Designing a minibinder against ribosomal protein L29

The target was 50S ribosomal protein L29 from Planctomycetota, a component of the large ribosomal subunit. The site was a helical surface formed by residues near its N-terminus and a stretch farther along the chain.

Target sequence: MKRENLEWQLNRASTELSACEKQLEQDGIAADRRELNPKWRNLSARCRQLRRRLIAVTKVEANNAEVTQRKEAKSAETASAS

Starting binder, 79 residues: PEAVVAALAKTVRAMGGTKDDAIETATFYFENNPGEYSKEDQAEITRRLTRALKADGVLPNDPALVQRIVDEVMARLNS

In silico complex, binder last:
Amino acid sequence: MKRENLEWQLNRASTELSACEKQLEQDGIAADRRELNPKWRNLSARCRQLRRRLIAVTKVEANNAEVTQRKEAKSAETASAS
Amino acid sequence: PEAVVAALAKTVRAMGGTKDDAIETATFYFENNPGEYSKEDQAEITRRLTRALKADGVLPNDPALVQRIVDEVMARLNS
């Protein structure tokens, strides 16, 4: 649920960023000059923020899976000992 | 490691699924989690991520691509 909402927001933000980049390209703005555009900066920052939130979700998912693997390994080790 | 690879693959796909997306996502993930993965683990997770993305058809089926992505991620993390 939370991941799905973040993915939807990132897709939307990435589309808006791409549209902004196309407009800048039409205006003759080089890629290295994009950082001077406030709209581009705001959209780029939003994409970075959404990426960070997705990575935080990824970290939580990975931690839960590692804990589960350790519990399963310990259970198997105990069962073998018994 | 499977859960990390699966979650990273989802994130890479959400970003557009390019080689550059995979490199940036893996690098950003490990930078956000300092000290939690050895360099060997970082390389292994990146290698598995790249292979999973290739299997899904997201990345091109290029045998050298896996090593190039791993090398780039490790270079960014070690610099």
């Amino acid at each position: 649920m939370k991941r799905e909402n973040l993915e939807w927001q990132l897709n939307r933000a990435s589309t808006e960023l791409s549209a902004c980049e196309k407009q800048l390209e039409q205006d003759g703005i080089a890629a290295d000059r994009r950082e001077l555009n406030p709209k581009w900066r705001n959209l780029s920052a939003r994409c970075r923020q959404l990426r960070r939130r997705l990575i935080a979700v990824t970290k939580v998912e990975a931690n839960n899976a590692e804990v589960t693997q350790r519990k399963e390994a310990k259970s198997a080790e105990t069962a073998s000992a018994s | 490691p499977e859960a990390v690879v699966a979650a990273l693959a989802k994130t890479v796909r959400a970003m557009g699924g390019t080689k550059d997306d995979a490199i940036e996502t893996a690098t950003f993930y490990f930078e956000n989690n300092p000290g939690e993965y050895s360099k060997e683990d970082q390389a292994e997770i990146t290698r598995r991520l790249t292979r999973a993305l290739k299997a899904d058809g997201v990345l091109p089926n290029d045998p050298a691509l896996v090593q190039r992505i791993v090398d780039e991620v490790m270079a960014r993390l070690n610099s």

Nothing was measured here: all structures and outcomes came from computational prediction. The starting binder could not be placed reliably on the target. Every mutation below was in the binder.

1. A3T+E24K changed Ala3 in helix 1 and Glu24 in helix 2, neither with an established contact. I'd call it a predicted loser against the starting design. Its placement also stayed uncertain, so contacts offered no explanation.

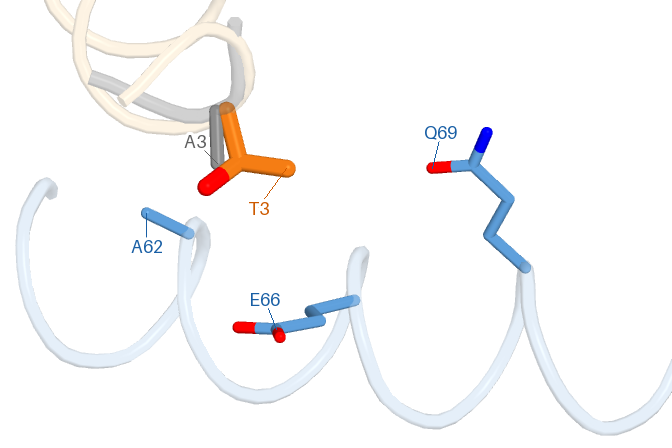
A3T near target Ala62, Glu66 and Gln69, with the old binder overlaid on the new pose (old side chain gray, new orange, target residues blue). Throughout, dashed lines are the polar contacts of just the one model drawn; the description keeps to bonds found in a majority of the models.

2. T11S+N33L changed Thr11 in helix 1 and Asn33 in a loop, both without known partners. For predicted binding, it was a step backward from the starting design. Again there was no dependable interface to interpret.

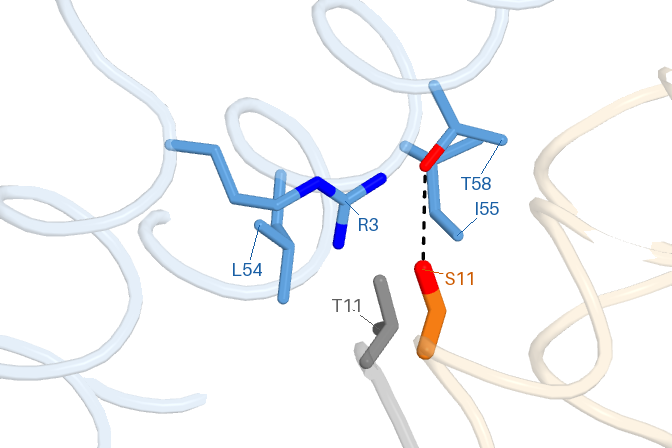
T11S near target Arg3, Leu54, Ile55 and Thr58.

3. K10E+Y29S reversed a charge in helix 1 and removed a ring from helix 2, where no contacts could yet be assigned. The modelled binder gripped the target worse. Its position remained unresolved, and the starting design stayed.

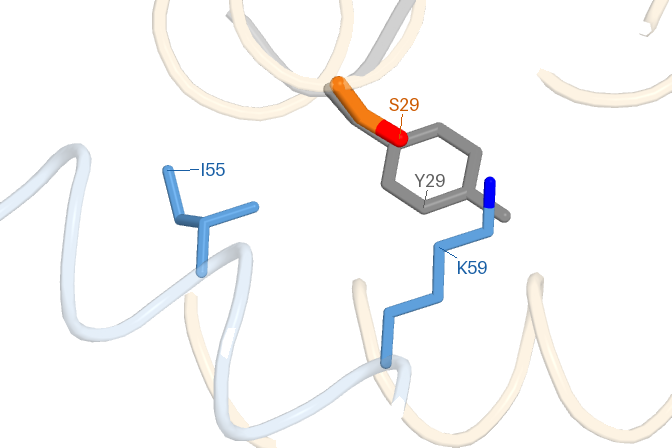
Y29S near target Ile55 and Lys59, with the old binder overlaid on the new pose.

4. A3P+F28Y changed Ala3 and helix 2's Phe28, also without defined partners. Predicted affinity increased, making this the best design so far. A credible pose emerged, with Pro3 against target Ala65 and Glu66, and Tyr28 against target Arg52 and Ile55. Proline suits a helix's first turn, and tyrosine's polar-tipped ring may suit a mixed charged and nonpolar patch, but their contributions could not be separated.

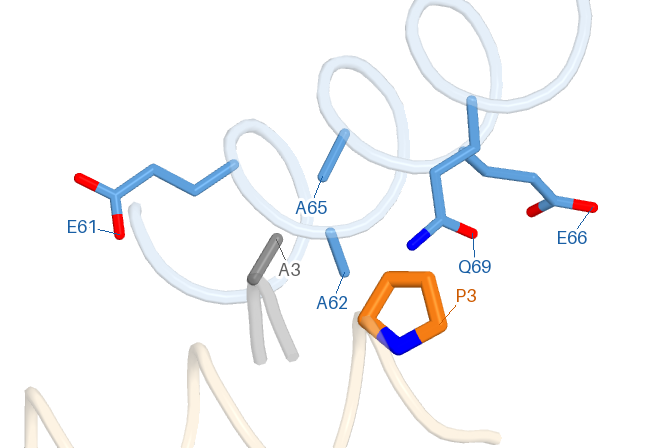
A3P near target Glu61, Ala62, Ala65, Glu66 and Gln69.

5. V4S+L8R replaced two helix 1 residues: Val4, which touched target Ala62, and Leu8, which touched target Thr58. I'd call it a heavy loser in predicted binding. The pose became unreliable, probably because polar side chains suited this nonpolar contact poorly.

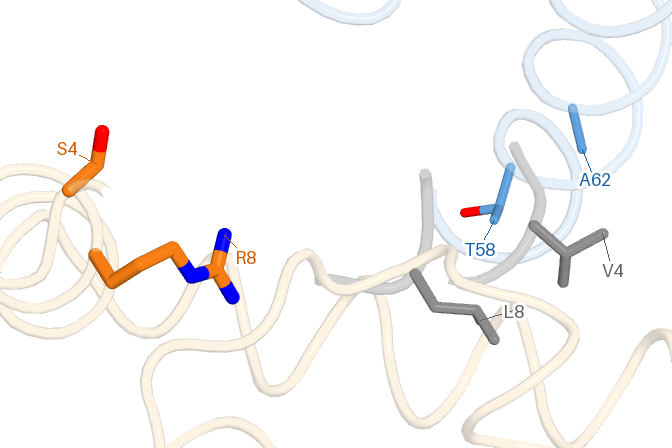
L8R and V4S near target Thr58 and Ala62, overlaid on the earlier design's pose.

6. Y29D+N33L replaced Tyr29, which lay across target Ile55, Thr58 and Lys59, and Asn33, which also met that lysine. In predicted binding, it was a large step backward. No clear interface survived. Aspartate might have paired with the lysine, but presumably could not replace the ring's broad surface.

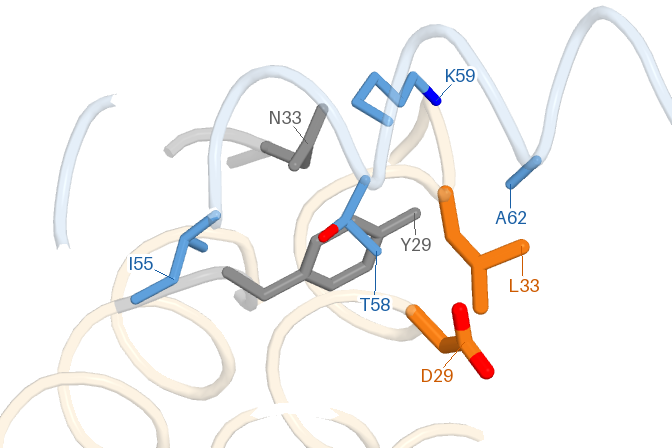
Y29D and N33L near target Ile55, Thr58, Lys59 and Ala62, overlaid on the earlier design's pose.

7. A7S+Y29F added a hydroxyl at helix 1's Ala7, which touched target Ala62, and removed one from Tyr29. The binder was predicted to grip worse. Ser7 hydrogen-bonded to target Arg3, Thr58 and Glu61, Phe29 kept the tyrosine's partners, and Tyr28 reached target Arg51. However, binder Asp21 lost its salt bridge to that arginine. The new hydrogen bonds may not have repaid this loss and the cost of burying a hydroxyl.

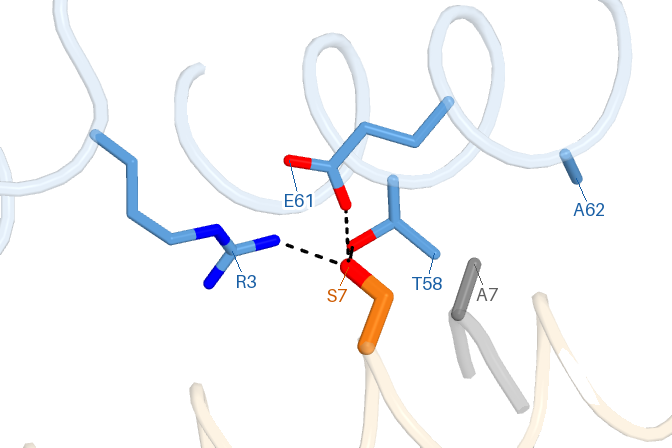
A7S near target Arg3, Thr58, Glu61 and Ala62.

8. K10W+Y29D+N33S replaced Lys10, which sat against the like-charged target Arg3, along with Tyr29 and Asn33, both neighbors of target Lys59. Predicted affinity fell sharply, and the binder had no settled position. Any relief of charge repulsion was probably outweighed by losing the ring at 29, though tryptophan's bulk could also have hurt.

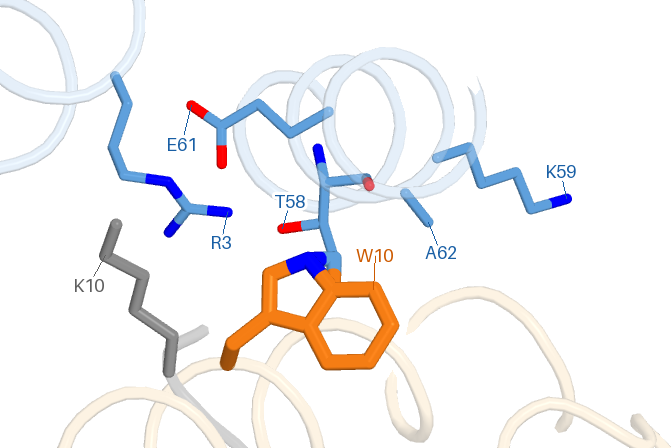
K10W near target Arg3, Thr58, Lys59, Glu61 and Ala62.

9. T11W+M15D+D21Q altered Thr11, which hydrogen-bonded to target Arg3 and Thr58 and touched target Leu54; Met15, which rested on target Arg51 and Ile55; and Asp21, that arginine's salt-bridge partner. I'd call it a major predicted loser. No trustworthy pose remained. Crowding at 11, lost nonpolar contact at 15 and lost charge at 21 were all plausible causes.

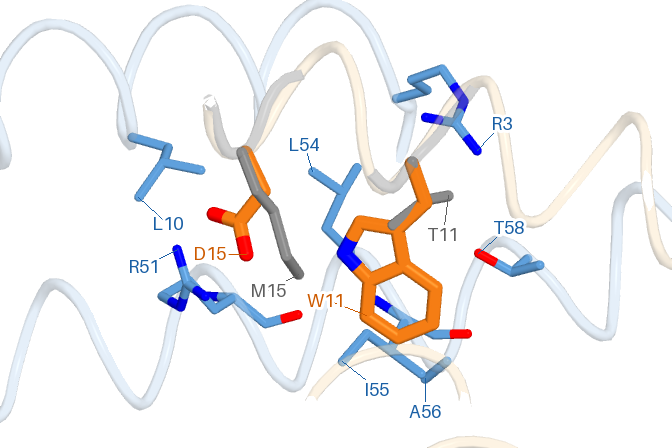
T11W and M15D near target Arg3, Leu10, Arg51, Leu54, Ile55, Ala56 and Thr58, overlaid on the earlier design's pose.

10. K10R+Y29A kept the positive charge beside target Arg3 and cut back the ring covering target Ile55, Thr58 and Lys59. Computed binding took a large step backward, and the placement became uncertain. Since lysine to arginine is fairly conservative, I suspected the missing ring.

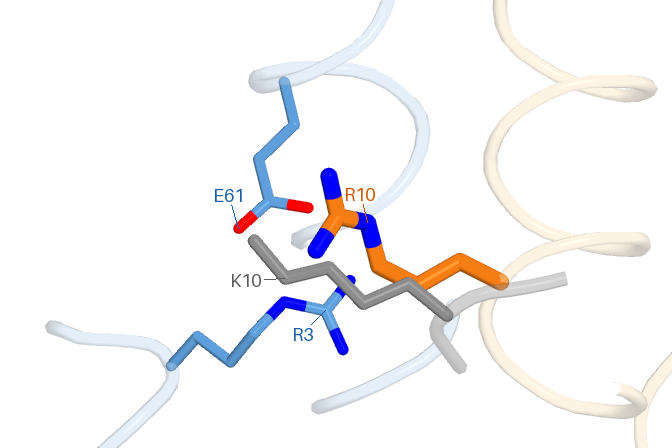
K10R near target Arg3 and Glu61, overlaid on the earlier design's pose.

11. T11Y+N33Q enlarged Thr11, the hydrogen-bond partner of target Arg3 and Thr58, and lengthened Asn33 beside target Lys59. The modelled grip was much worse, with no well-defined interface. As with tryptophan, a ring probably could not fit where threonine had nestled.

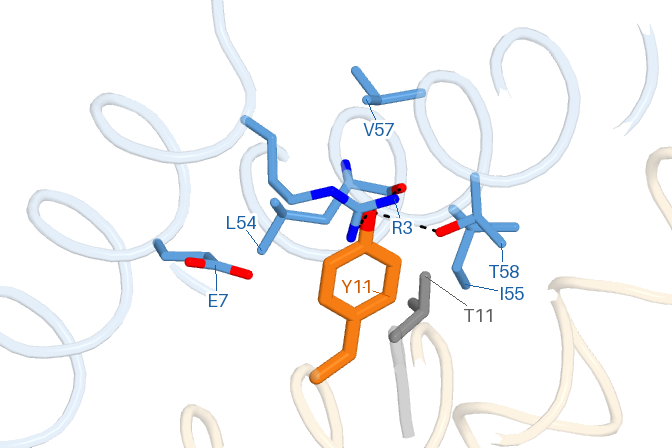
T11Y near target Arg3, Glu7, Leu54, Ile55, Val57 and Thr58.

12. A14K+Y28Q replaced helix 1's Ala14, which touched target Glu7, and Tyr28, which leaned on target Arg52 and Ile55. Predicted affinity dropped steeply. The binder could no longer be positioned reliably, so no lysine–glutamate pairing was established. Either the longer side chain or the lost aromatic surface could have been responsible.

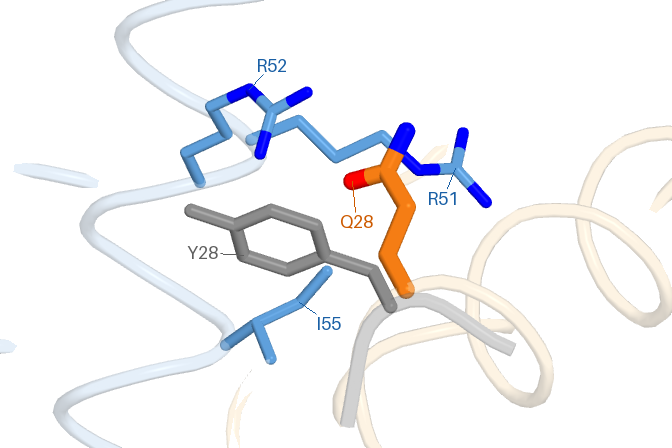
Y28Q near target Arg51, Arg52 and Ile55.

13. P3W+M15D replaced Pro3, beside target Ala65 and Glu66, and Met15, against target Arg51 and Ile55. I'd call it a severe loser for predicted binding. The pose did not hold. Tryptophan may have been too bulky, while aspartate stripped away nonpolar surface and is also a poor helix former.

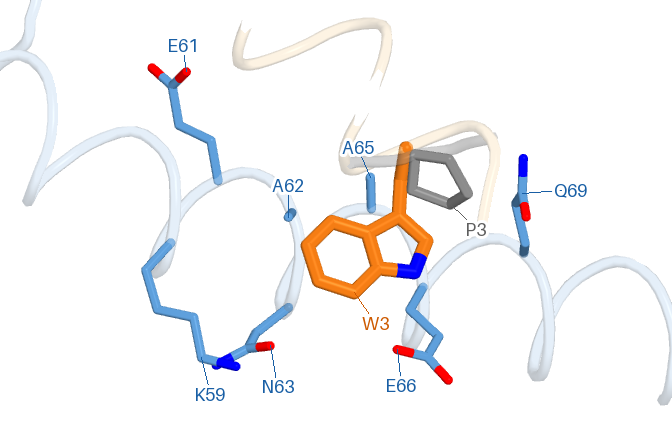
P3W near target Lys59, Glu61, Ala62, Asn63, Ala65, Glu66 and Gln69, overlaid on the earlier design's pose.

14. Y29F+R51E+K54M removed the hydroxyl from Tyr29 and changed the binder's own Arg51 and Lys54, helix 3 residues without persistent target contacts. Predicted binding improved, and this became the best design so far. Phe29 still covered target Ile55, Thr58 and Lys59, while the other two stayed off the interface, so contacts did not explain the gain. Less positive charge may have helped near this basic site. Phenylalanine's compatibility here also pointed toward A7S as the problem in variant 7.

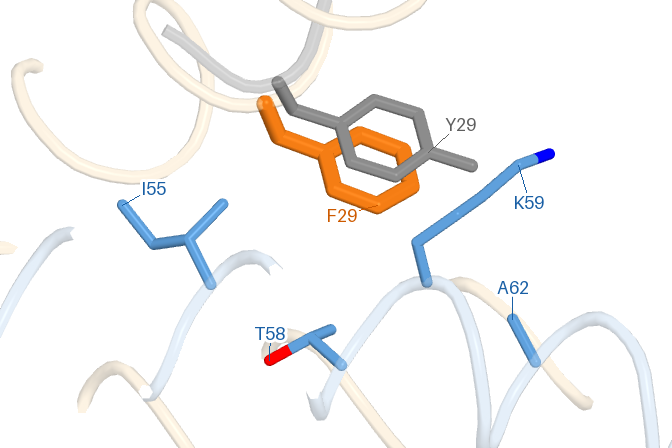
Y29F near target Ile55, Thr58, Lys59 and Ala62.

15. L8M+A75K changed Leu8, against target Thr58, and helix 4's Ala75, which had no lasting target contact. The binder was predicted to grip better, and both mutations were carried forward. Met8 kept the leucine's contact, Lys75 remained off the interface, and binder Thr11 gained contact with target Ile55. Flexible methionine may have let helix 1 settle closer, although it was not tested alone.

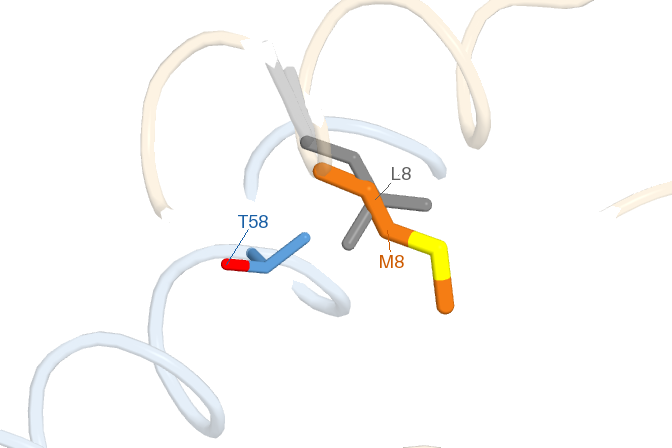
L8M near target Thr58.

16. P3L+E36K+Y37F replaced Pro3, by then touching target Ala62, Ala65, Glu66 and Gln69, and the loop residues Glu36 and Tyr37, which respectively made a salt bridge and a hydrogen bond to target Lys59. Predicted affinity decreased greatly. Leu3 retained only target Ala65, Lys36 merely grazed target Asn63, and Phe37 made no stable contact. Binder Ala7 also left target Thr58. A new backbone hydrogen bond from binder Asn32 to target Lys59 apparently could not compensate.

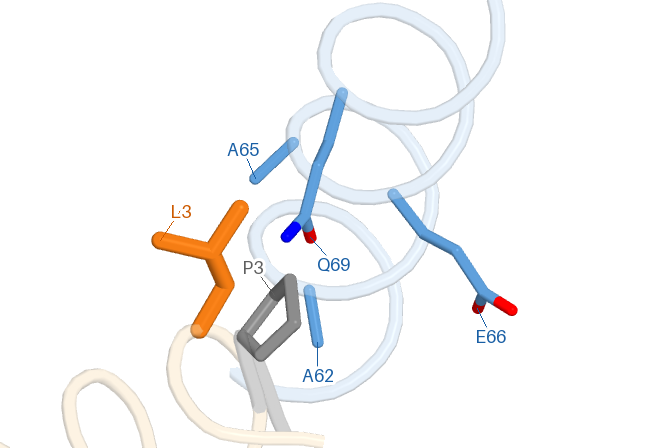
P3L near target Ala62, Ala65, Glu66 and Gln69.

The best design overall was variant 15, carrying A3P+L8M+F28Y+Y29F+R51E+K54M+A75K. It had a confidently modelled interface and was predicted to bind far better than the start.

Final sequence: PEPVVAAMAKTVRAMGGTKDDAIETATYFFENNPGEYSKEDQAEITRRLTEALMADGVLPNDPALVQRIVDEVMKRLNS

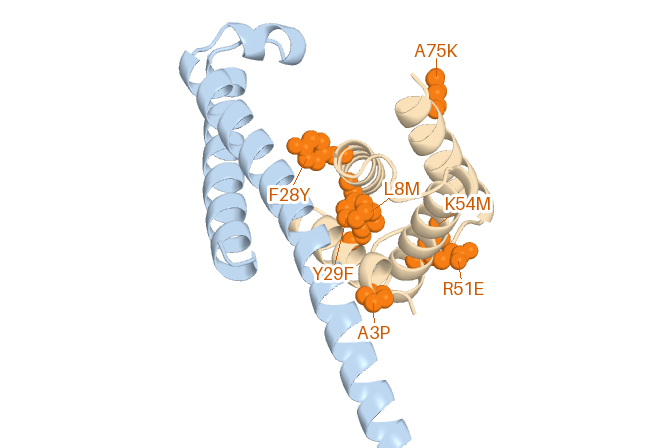
The final complex, with the target pale blue, the binder pale orange and side chains that differ from the start as orange spheres.

Since mutations always came in groups, the preferences at individual positions remain inferences. The predictions favored a nonpolar core on target Ile55 and Thr58, with aromatic rings from binder helix 2: tyrosine at 28, and phenylalanine or tyrosine at 29. Along binder helix 1, they favored proline at 3, small residues at 7 and 14, nonpolar side chains at 4, 8 and 15, and a compact, hydrogen-bonding threonine at 11.

At the edges, the favored design met positive charges with complementary partners: binder Asp21 and Glu24 for target Arg51, and binder Glu36 and Tyr37 for target Lys59. The predictions argued against removing those partners, putting bulky rings at binder positions 3 or 11, shrinking the aromatics at 28 or 29, or introducing charge at 8 or 15.